Client: The target is the Na+-translocating membrane potential-generating system MpsC domain-containing protein from Paenibacillus oryzisoli, possibly just one domain: MKREVGFNEILRKIRKDLFGKGPERIHTKFVDNMAVSILYGNMTHSEKFMSQHENGRQMIDEARTKWIRTICLGDDYKPILERYMTNKLVHTFLDFKIEEDMAVSVLVFENKIDLD

The starting minibinder is: SILEEFYKLLKKDGDEMTSLKSVVFKMMYVDLLKKATDNEDLSKVLEDYEKYLDEKFIKLLKEKNQ

Here is the predicted structure of the unmutated complex.
């Protein structure tokens, strides 16, 4: 549990850095060499306002998807995660479900994640 | 009005931003909105917000270089 708490704080900071607001709630489970995270409450104040309409939801989805693909969880954030986990980050999988304000990430590390 | 409320929420978003990357994200977000709308009142609100974002970017850049 303690390692998940710090991992979640790193994810929160990364997402605030990328989007200007971190998620309100994060749940992470470590499964072998994978960290599987569900992040809720990602939308900013203006995004929540816009999300009341289908066109607004589509625009938010487009903007966030384009941004993630442009920046990706690469050189800027990879060392922070690897240092905390003492484990090499090999793959990242990210997605966002706008209707539920829910993001998912699967971070795949080279070795089994040490819970201690 | 609805547009005045929207601008206040955009400003609130901006007041909470502390990184250059988040400002760039917001600039892209505003650009997409401008291209998607024919509403001139909304376009004016977005243009005013772009000026706010420009000022925010400069401020954060100065803080980073100190």
């Amino acid at each position: 549990m303690k390692r998940e708490v710090g991992f979640n704080e790193i994810l929160r900071k990364i997402r605030k850095d990328l989007f200007g607001k971190g998620p309100e709630r994060i749940h992470t489970k470590f499964v072998d060499n994978m960290a599987v995270s569900i992040l809720y409450g990602n939308m900013t104040h203006s995004e929540k306002f816009m999300s009341q309409h289908e066109n607004g939801r589509q625009m938010i989805d487009e903007a966030r998807t384009k941004w993630i693909r442009t920046i990706c969880l690469g050189d800027d954030y990879k060392p922070i995660l690897e240092r905390y986990m003492t484990n090499k980050l090999v793959h990242t999988f990210l997605d966002f479900k706008i209707e539920e304000d829910m993001a998912v990430s699967v971070l795949v590390f080279e070795n089994k994640i040490d819970l201690d | 009005s609805i547009l005045e409320e929207f601008y206040k929420l955009l400003k609130k978003d901006g007041d909470e931003m502390t990184s250059l990357k988040s400002v760039v994200f917001k600039m892209m977000y505003v650009d997409l909105l401008k291209k998607a709308t024919d509403n001139e009142d909304l376009s004016k609100v977005l243009e005013d917000y772009e000026k706010y974002l420009d000022e925010k970017f400069i401020k954060l850049l100065k803080e980073k270089n100190q």

How does it sit?

Consultant: All structures and binding outcomes here come from computation, not measurement. Binder helix 1 lies along target H45, S46 and F49, with binder D13 hydrogen-bonding to target T44 and S46. The following loop meets target D17. Helix 2 covers target F19, M50 and the stretch from M59 to W67, and binder K21 forms a salt bridge with target D76.

Client: What does the binder mutant D13L+M28V+L32I+L33V do?

Consultant: It comes out far behind in the prediction, with no reliable pose. Leucine cannot make D13's side-chain hydrogen bonds, and the other changes put beta-branched residues where helix 2 meets target M50, A63 and W67. Any could contribute.

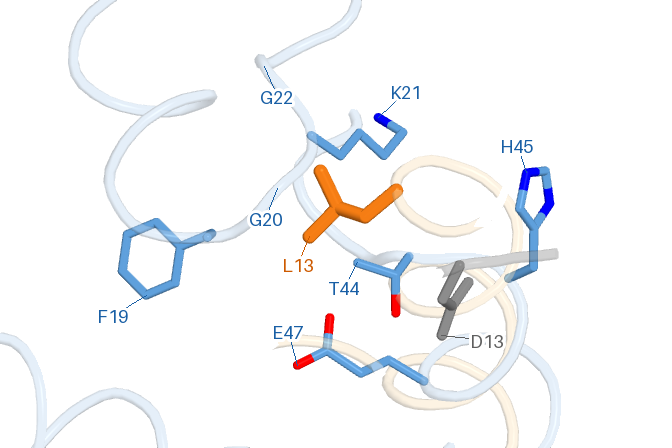
D13L laid onto the earlier pose near target T44 and H45, with the old side chain gray, the new orange and target residues blue. In every panel, a dashed line is a polar contact in that particular model; the text counts only contacts that most of the models share.

Client: And L10Q, in helix 1?

Consultant: Computed binding goes down sharply. Glutamine touches target S46 as leucine does, but binder K12 and E16 lose their contacts with target H45. A polar residue here may unsettle the helix's packing.

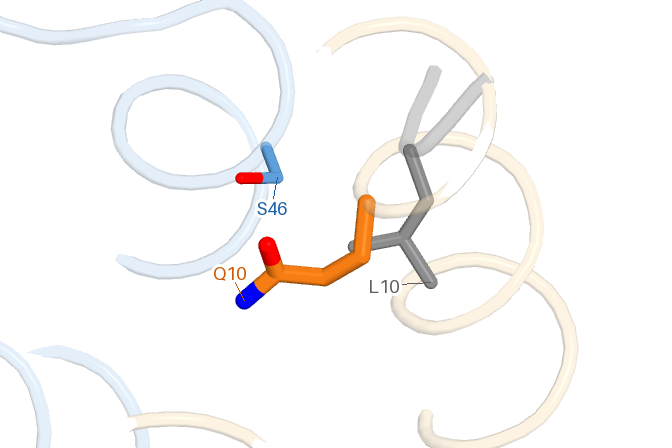
L10Q beside target S46.

Client: What about I2L+E5Y+V24M+Y29H?

Consultant: It is expected to hurt badly. In the parent sequence, I2 and E5 rest on target F49, V24 on target W67, and Y29 hydrogen-bonds to target S46. The mutant has no dependable placement, so the cause stays open.

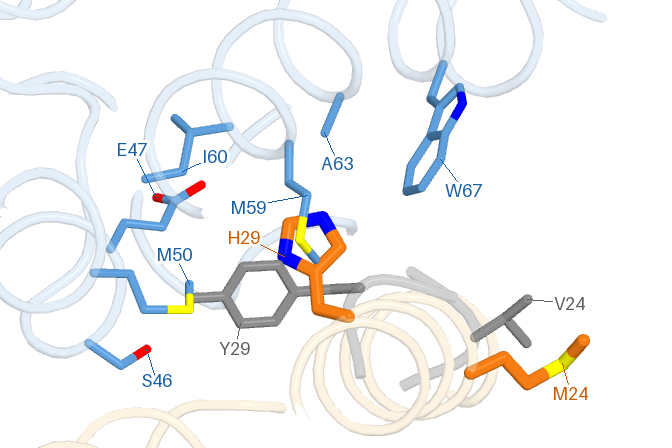
Y29H and V24M with target S46, M50 and W67.

Client: F25Y, in helix 2?

Consultant: This mutant comes out ahead in the prediction and becomes the parent sequence. Phenylalanine lies against target F19, A63, R64 and W67. The pose shifts, and tyrosine packs against target L18, W67 and Y77 while hydrogen-bonding to target D76. Keeping a ring while adding a hydroxyl plausibly suits this partly polar surface, although binder S19 lets go of target D17.

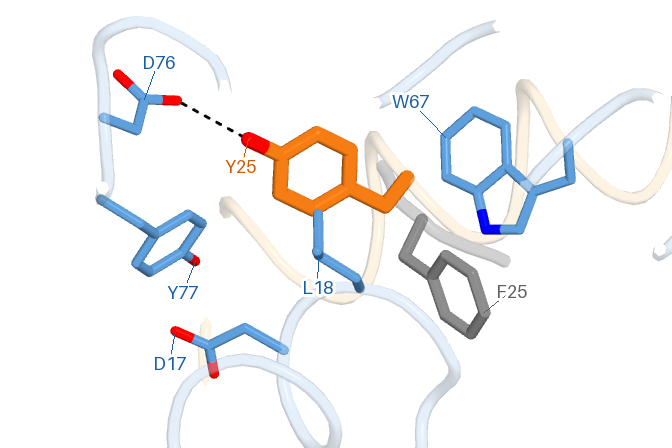
F25Y near target L18, W67, D76 and Y77, with the old binder laid onto the new pose.

Client: What happens with I2E?

Consultant: It is computed to be strongly unfavorable. Near the start of helix 1, isoleucine now touches target F49 and H53. Glutamate keeps F49 and hydrogen-bonds to H53, while binder F6 loses target M59. The aromatic patch seems to prefer a nonpolar neighbor.

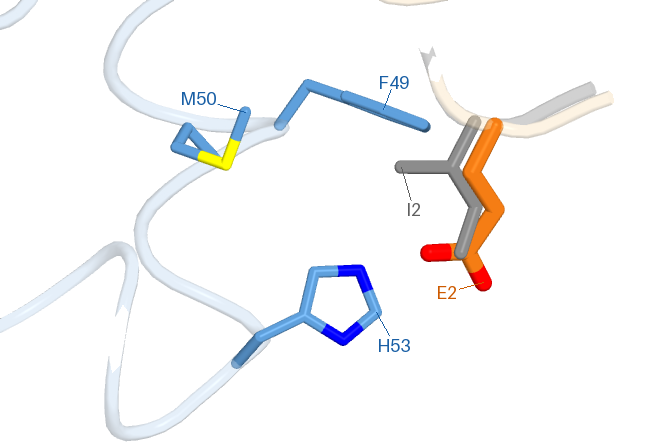
I2E with target F49, M50 and H53.

Client: And V24E+M28L+Y29L+L32I, all in helix 2?

Consultant: They are expected to enhance affinity, and this becomes the parent sequence. The pose moves again. E24 reaches target W67, where valine has no steady contact, and L28 extends methionine's W67 contact to target A63 and K66. L29 gives up tyrosine's hydrogen bond to target E47 and sits on target M50 and A63. I32 trades target K66 and W67 for M59 and E62.

Binder S19 regains target D17, and Y25 now hydrogen-bonds to target E47 and R64. Aliphatic side chains may fit this largely nonpolar face better, but no single change can take the credit.

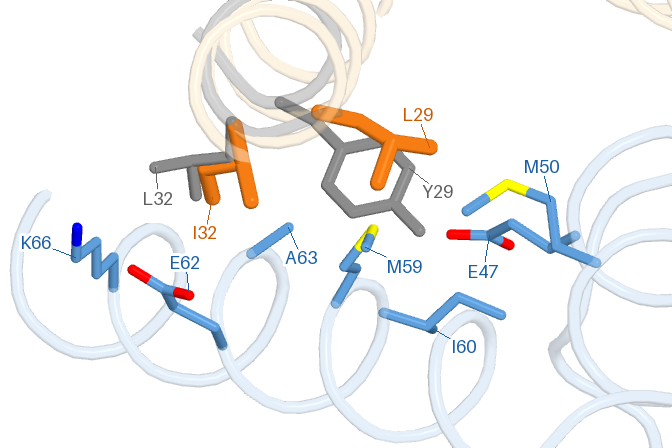
Y29L and L32I near target M50, M59 and A63, with the old binder laid onto the new pose.

Client: How does F6W+K21R+K26T+L29D fare?

Consultant: Computed binding falls steeply, and no credible pose emerges. Aspartate brings charge to L29's nonpolar site, and threonine is probably too short for K26's hydrogen bonds to target T44 and S46. The larger residues at 6 and 21 may also disturb packing.

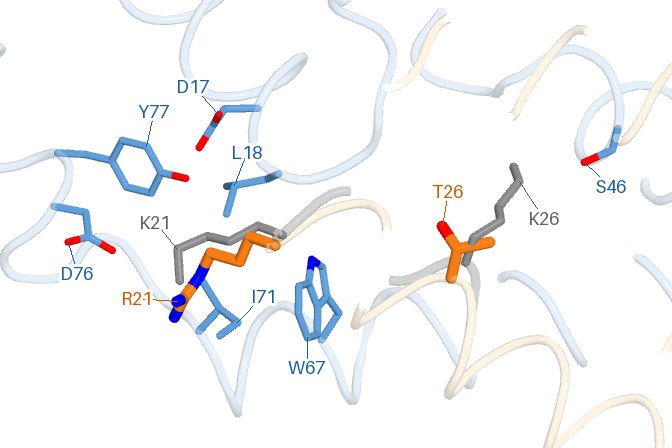
K21R and K26T laid onto the earlier pose near target S46, D76 and Y77.

Client: E5R+F6L+L28E+I32V?

Consultant: That mutant lands far behind in the prediction, its placement uncertain. It removes F6's ring from target F49 and M50, reverses a neighboring charge, shortens I32 and puts a carboxylate at L28's site by target W67. Lost nonpolar contact is a plausible cause.

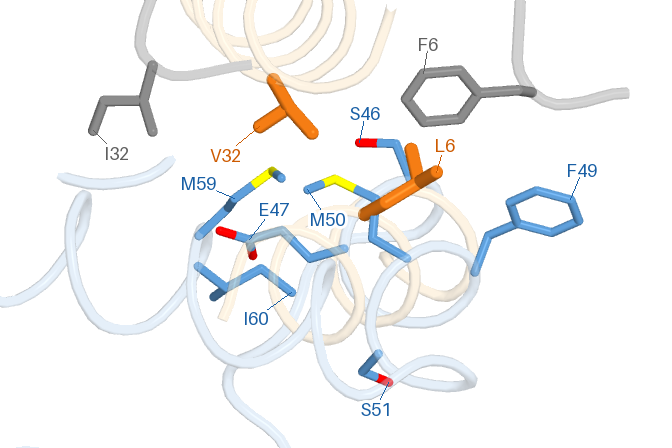
I32V and F6L laid onto the earlier pose near target F49, M50 and M59.

Client: What of K12Q+E24L+K26V+L28V?

Consultant: It is expected to reduce affinity. L24 and V28 keep their predecessors' partners, and Q12 gains a hydrogen bond to target H45 as binder E16 loses its own. Valine cannot replace K26's bonds to target T44 and S46, which may explain the decline.

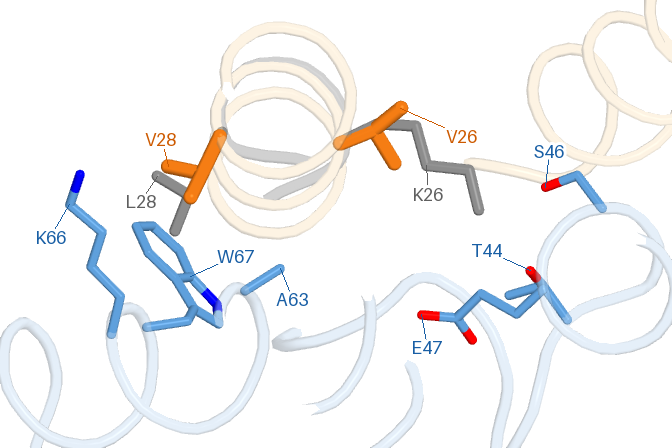
L28V and K26V with target T44, S46, K66 and W67.

Client: And L9H+K12T+E16W+Y25I?

Consultant: The combination is computed to be very unfavorable and yields no trustworthy pose. The helix 1 changes all alter residues touching target H45. In helix 2, isoleucine lacks both Y25's ring and its hydroxyl for target E47 and R64.

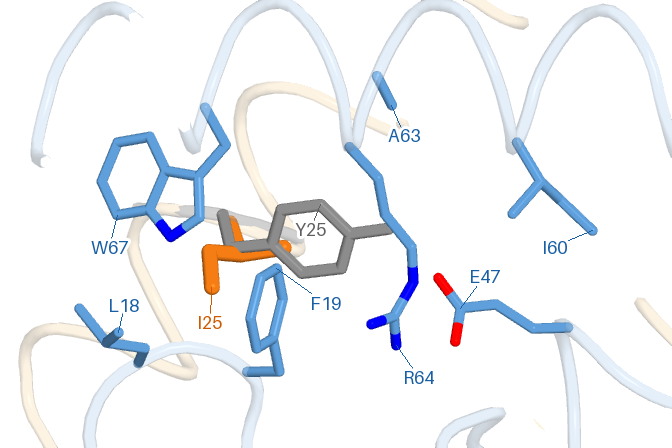
Y25I laid onto the earlier pose among target F19, E47, R64 and W67.

Client: What about L9Y+E16N+L29V+I32V?

Consultant: Computed binding goes a long way down. Y9 and V32 retain the old partners, but N16 loses glutamate's hydrogen bond to target H45, and V29 no longer reaches target M50. The shorter side chains may leave the interface looser.

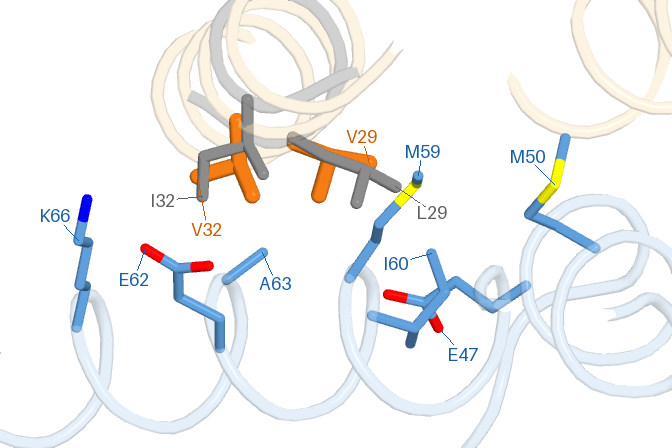
I32V and L29V near target M50, M59 and A63.

Client: I2K+E5D+D13Y+L29M?

Consultant: It is expected to reduce affinity greatly. K2 leaves target F49 and D5 only grazes it. Y13 rests on target H45 without aspartate's hydrogen bonds, while M29 swaps target M50 and A63 for I60. Both helices appear less well anchored.

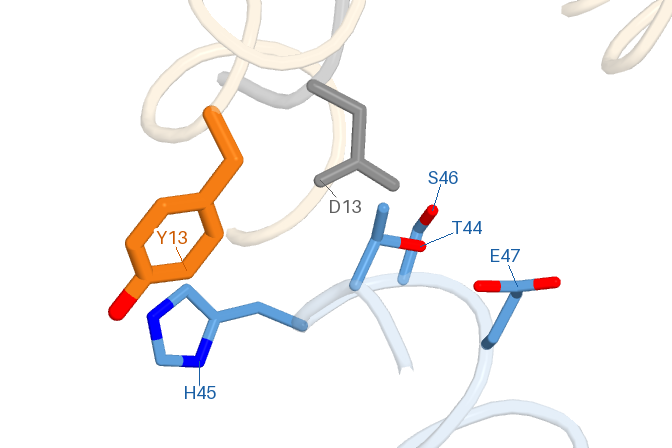
D13Y beside target T44, H45 and S46.

Client: What does S22Y do in helix 2?

Consultant: It comes out well behind in the prediction, without a convincing pose. Serine sits against target F19, close enough for a backbone-to-backbone hydrogen bond with target D17. Tyrosine probably cannot fit there.

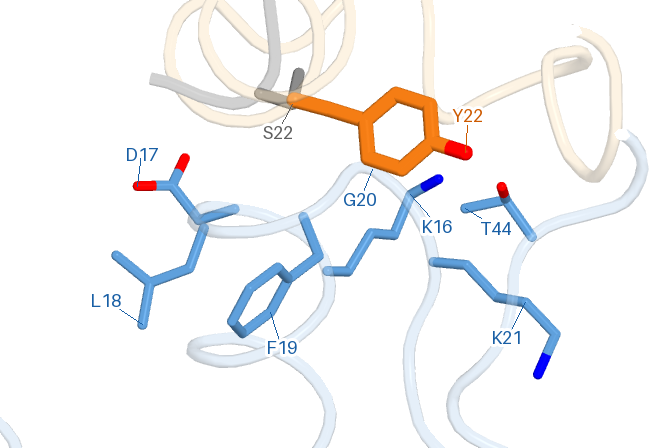
S22Y laid onto the earlier pose near target D17, F19 and G20.

Client: And F6N+D13K+E24Y+L28Y?

Consultant: This is expected to hurt severely, and the binder finds no clear position. It removes F6's ring, reverses D13's charge and brings bulky rings toward target W67. Their effects cannot be separated.

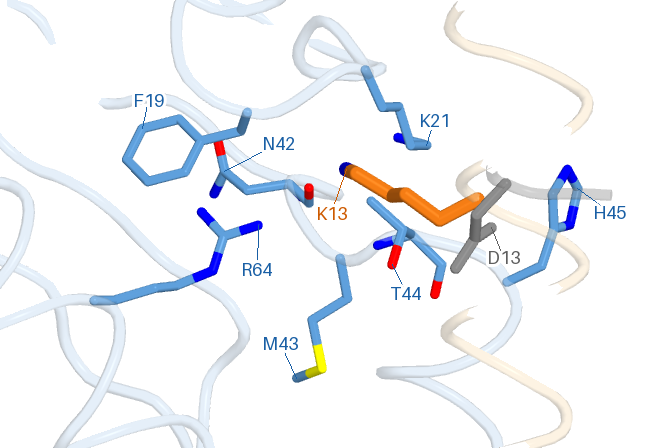
D13K laid onto the earlier pose near target T44 and H45.

Client: What about S22D?

Consultant: Computed binding drops markedly. The backbone bond to target D17 survives, but aspartate touches target G20 instead of F19, and binder K26 loses its bond to target T44. Together with S22Y, this suggests the site prefers something small and uncharged.

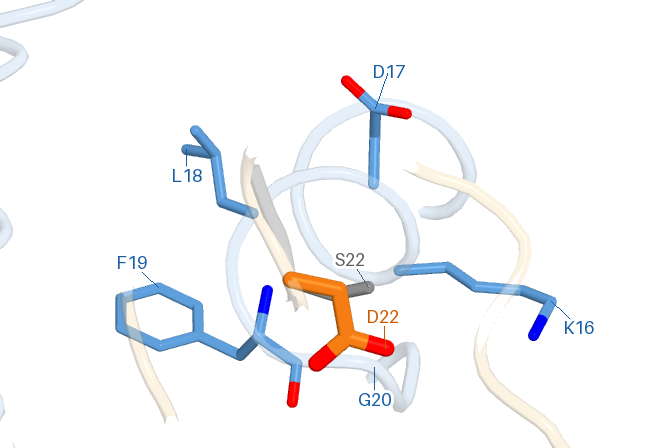
S22D with target D17, F19 and G20.

Client: F6H, in helix 1?

Consultant: It is computed to be highly unfavorable. Histidine still meets target F49 and M50, though binder Y25 loses its bond to target R64. The contacts hardly explain so large a drop; a smaller, more polar ring may suit this greasy patch poorly.

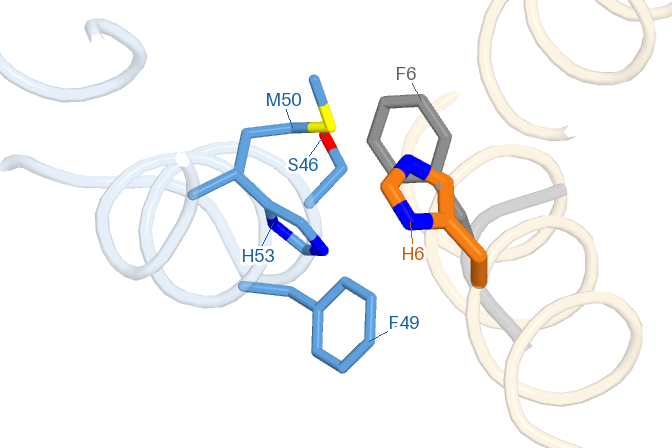
F6H against target F49 and M50.

Client: How about E24D+K26R+L28M+I32L, in helix 2?

Consultant: The mutant falls far behind in the prediction. D24, R26 and M28 keep the old partners, while L32 loses target M59 and binder E16 loses its bond to target H45. These modest differences leave the size of the effect unexplained.

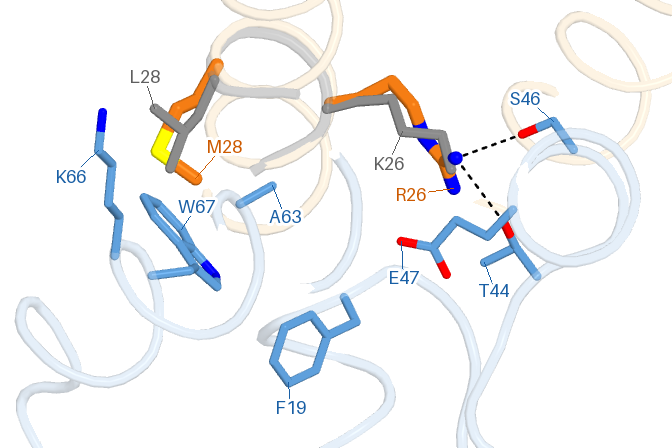
K26R and L28M near target T44, S46 and W67.

Client: And L10M+K12I+D13E+A36K?

Consultant: It is expected to reduce affinity substantially. E13 preserves aspartate's hydrogen bonds, and K36 adds a salt bridge to target E62. However, M10 only brushes target S46, I12 leaves target H45, and binder E16, Y25 and K26 all lose hydrogen bonds. The longer glutamate may displace its neighbors, though it is not tested alone.

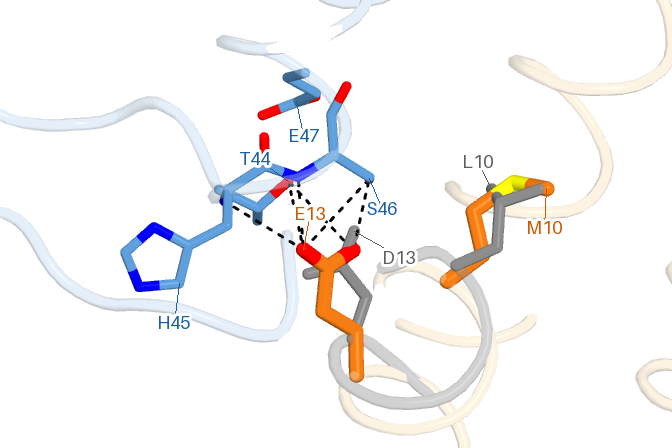
D13E and L10M with target T44, H45 and S46.

Client: What about E16R+M17H+K26M+A36S?

Consultant: Computed binding goes down heavily. R16 loses glutamate's bond to target H45, and M26 cannot make lysine's bonds to target T44 and S46. H17, in the loop, gains only glancing contact, and S36 keeps little of alanine's contact with target M59. The missing polar links are a likely contributor.

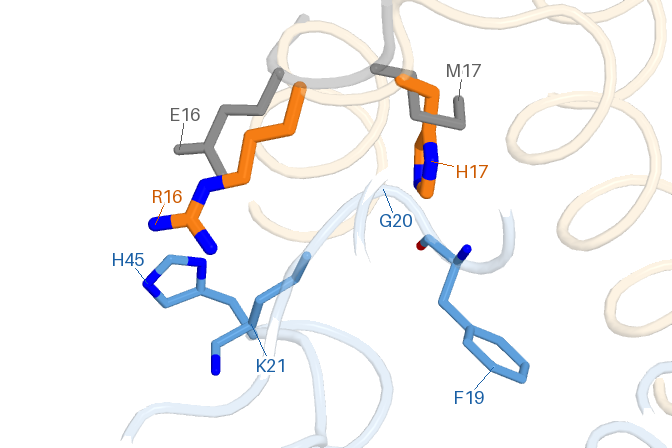
E16R and M17H near target F19, G20 and H45.

Client: Which design is best overall?

Consultant: The one carrying V24E+F25Y+M28L+Y29L+L32I, which comes out far ahead of the start in the prediction, with a confidently modelled interface: SILEEFYKLLKKDGDEMTSLKSVEYKMLLVDILKKATDNEDLSKVLEDYEKYLDEKFIKLLKEKNQ

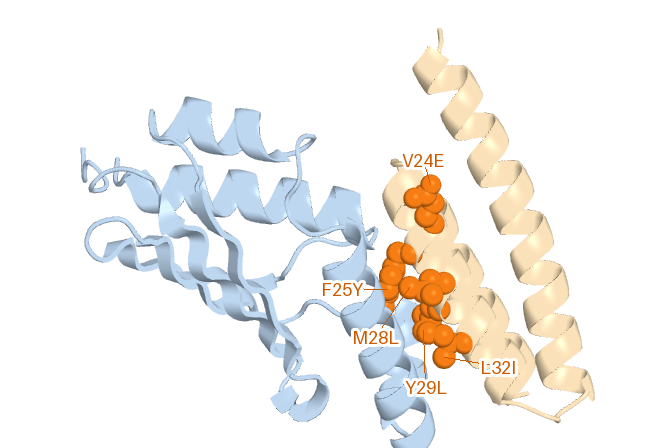
The final complex, with the target pale blue, the binder pale orange and side chains that differ from the start as orange spheres.

Client: So what does this target want from a binder?

Consultant: The predictions favor nonpolar packing around a polar center. On the binder, that means I2 and F6 against target F49, leucine at 10, and L28, L29, I32 and L33 across target M50, M59, A63 and W67. Binder D13, E16 and K26 supply hydrogen bonds to target T44, H45 and S46, while K21 pairs with target D76. Position 25 favors tyrosine, its ring by target W67 and its hydroxyl available to target E47 and R64. Position 22 favors a small, neutral serine.

The predictions argue against polar or charged replacements at 2, 6 and 10, and against bulk or negative charge at 22. Stripping the hydrogen-bonding groups from 13, 16 or 26 also looks costly, though that evidence comes only from combined changes.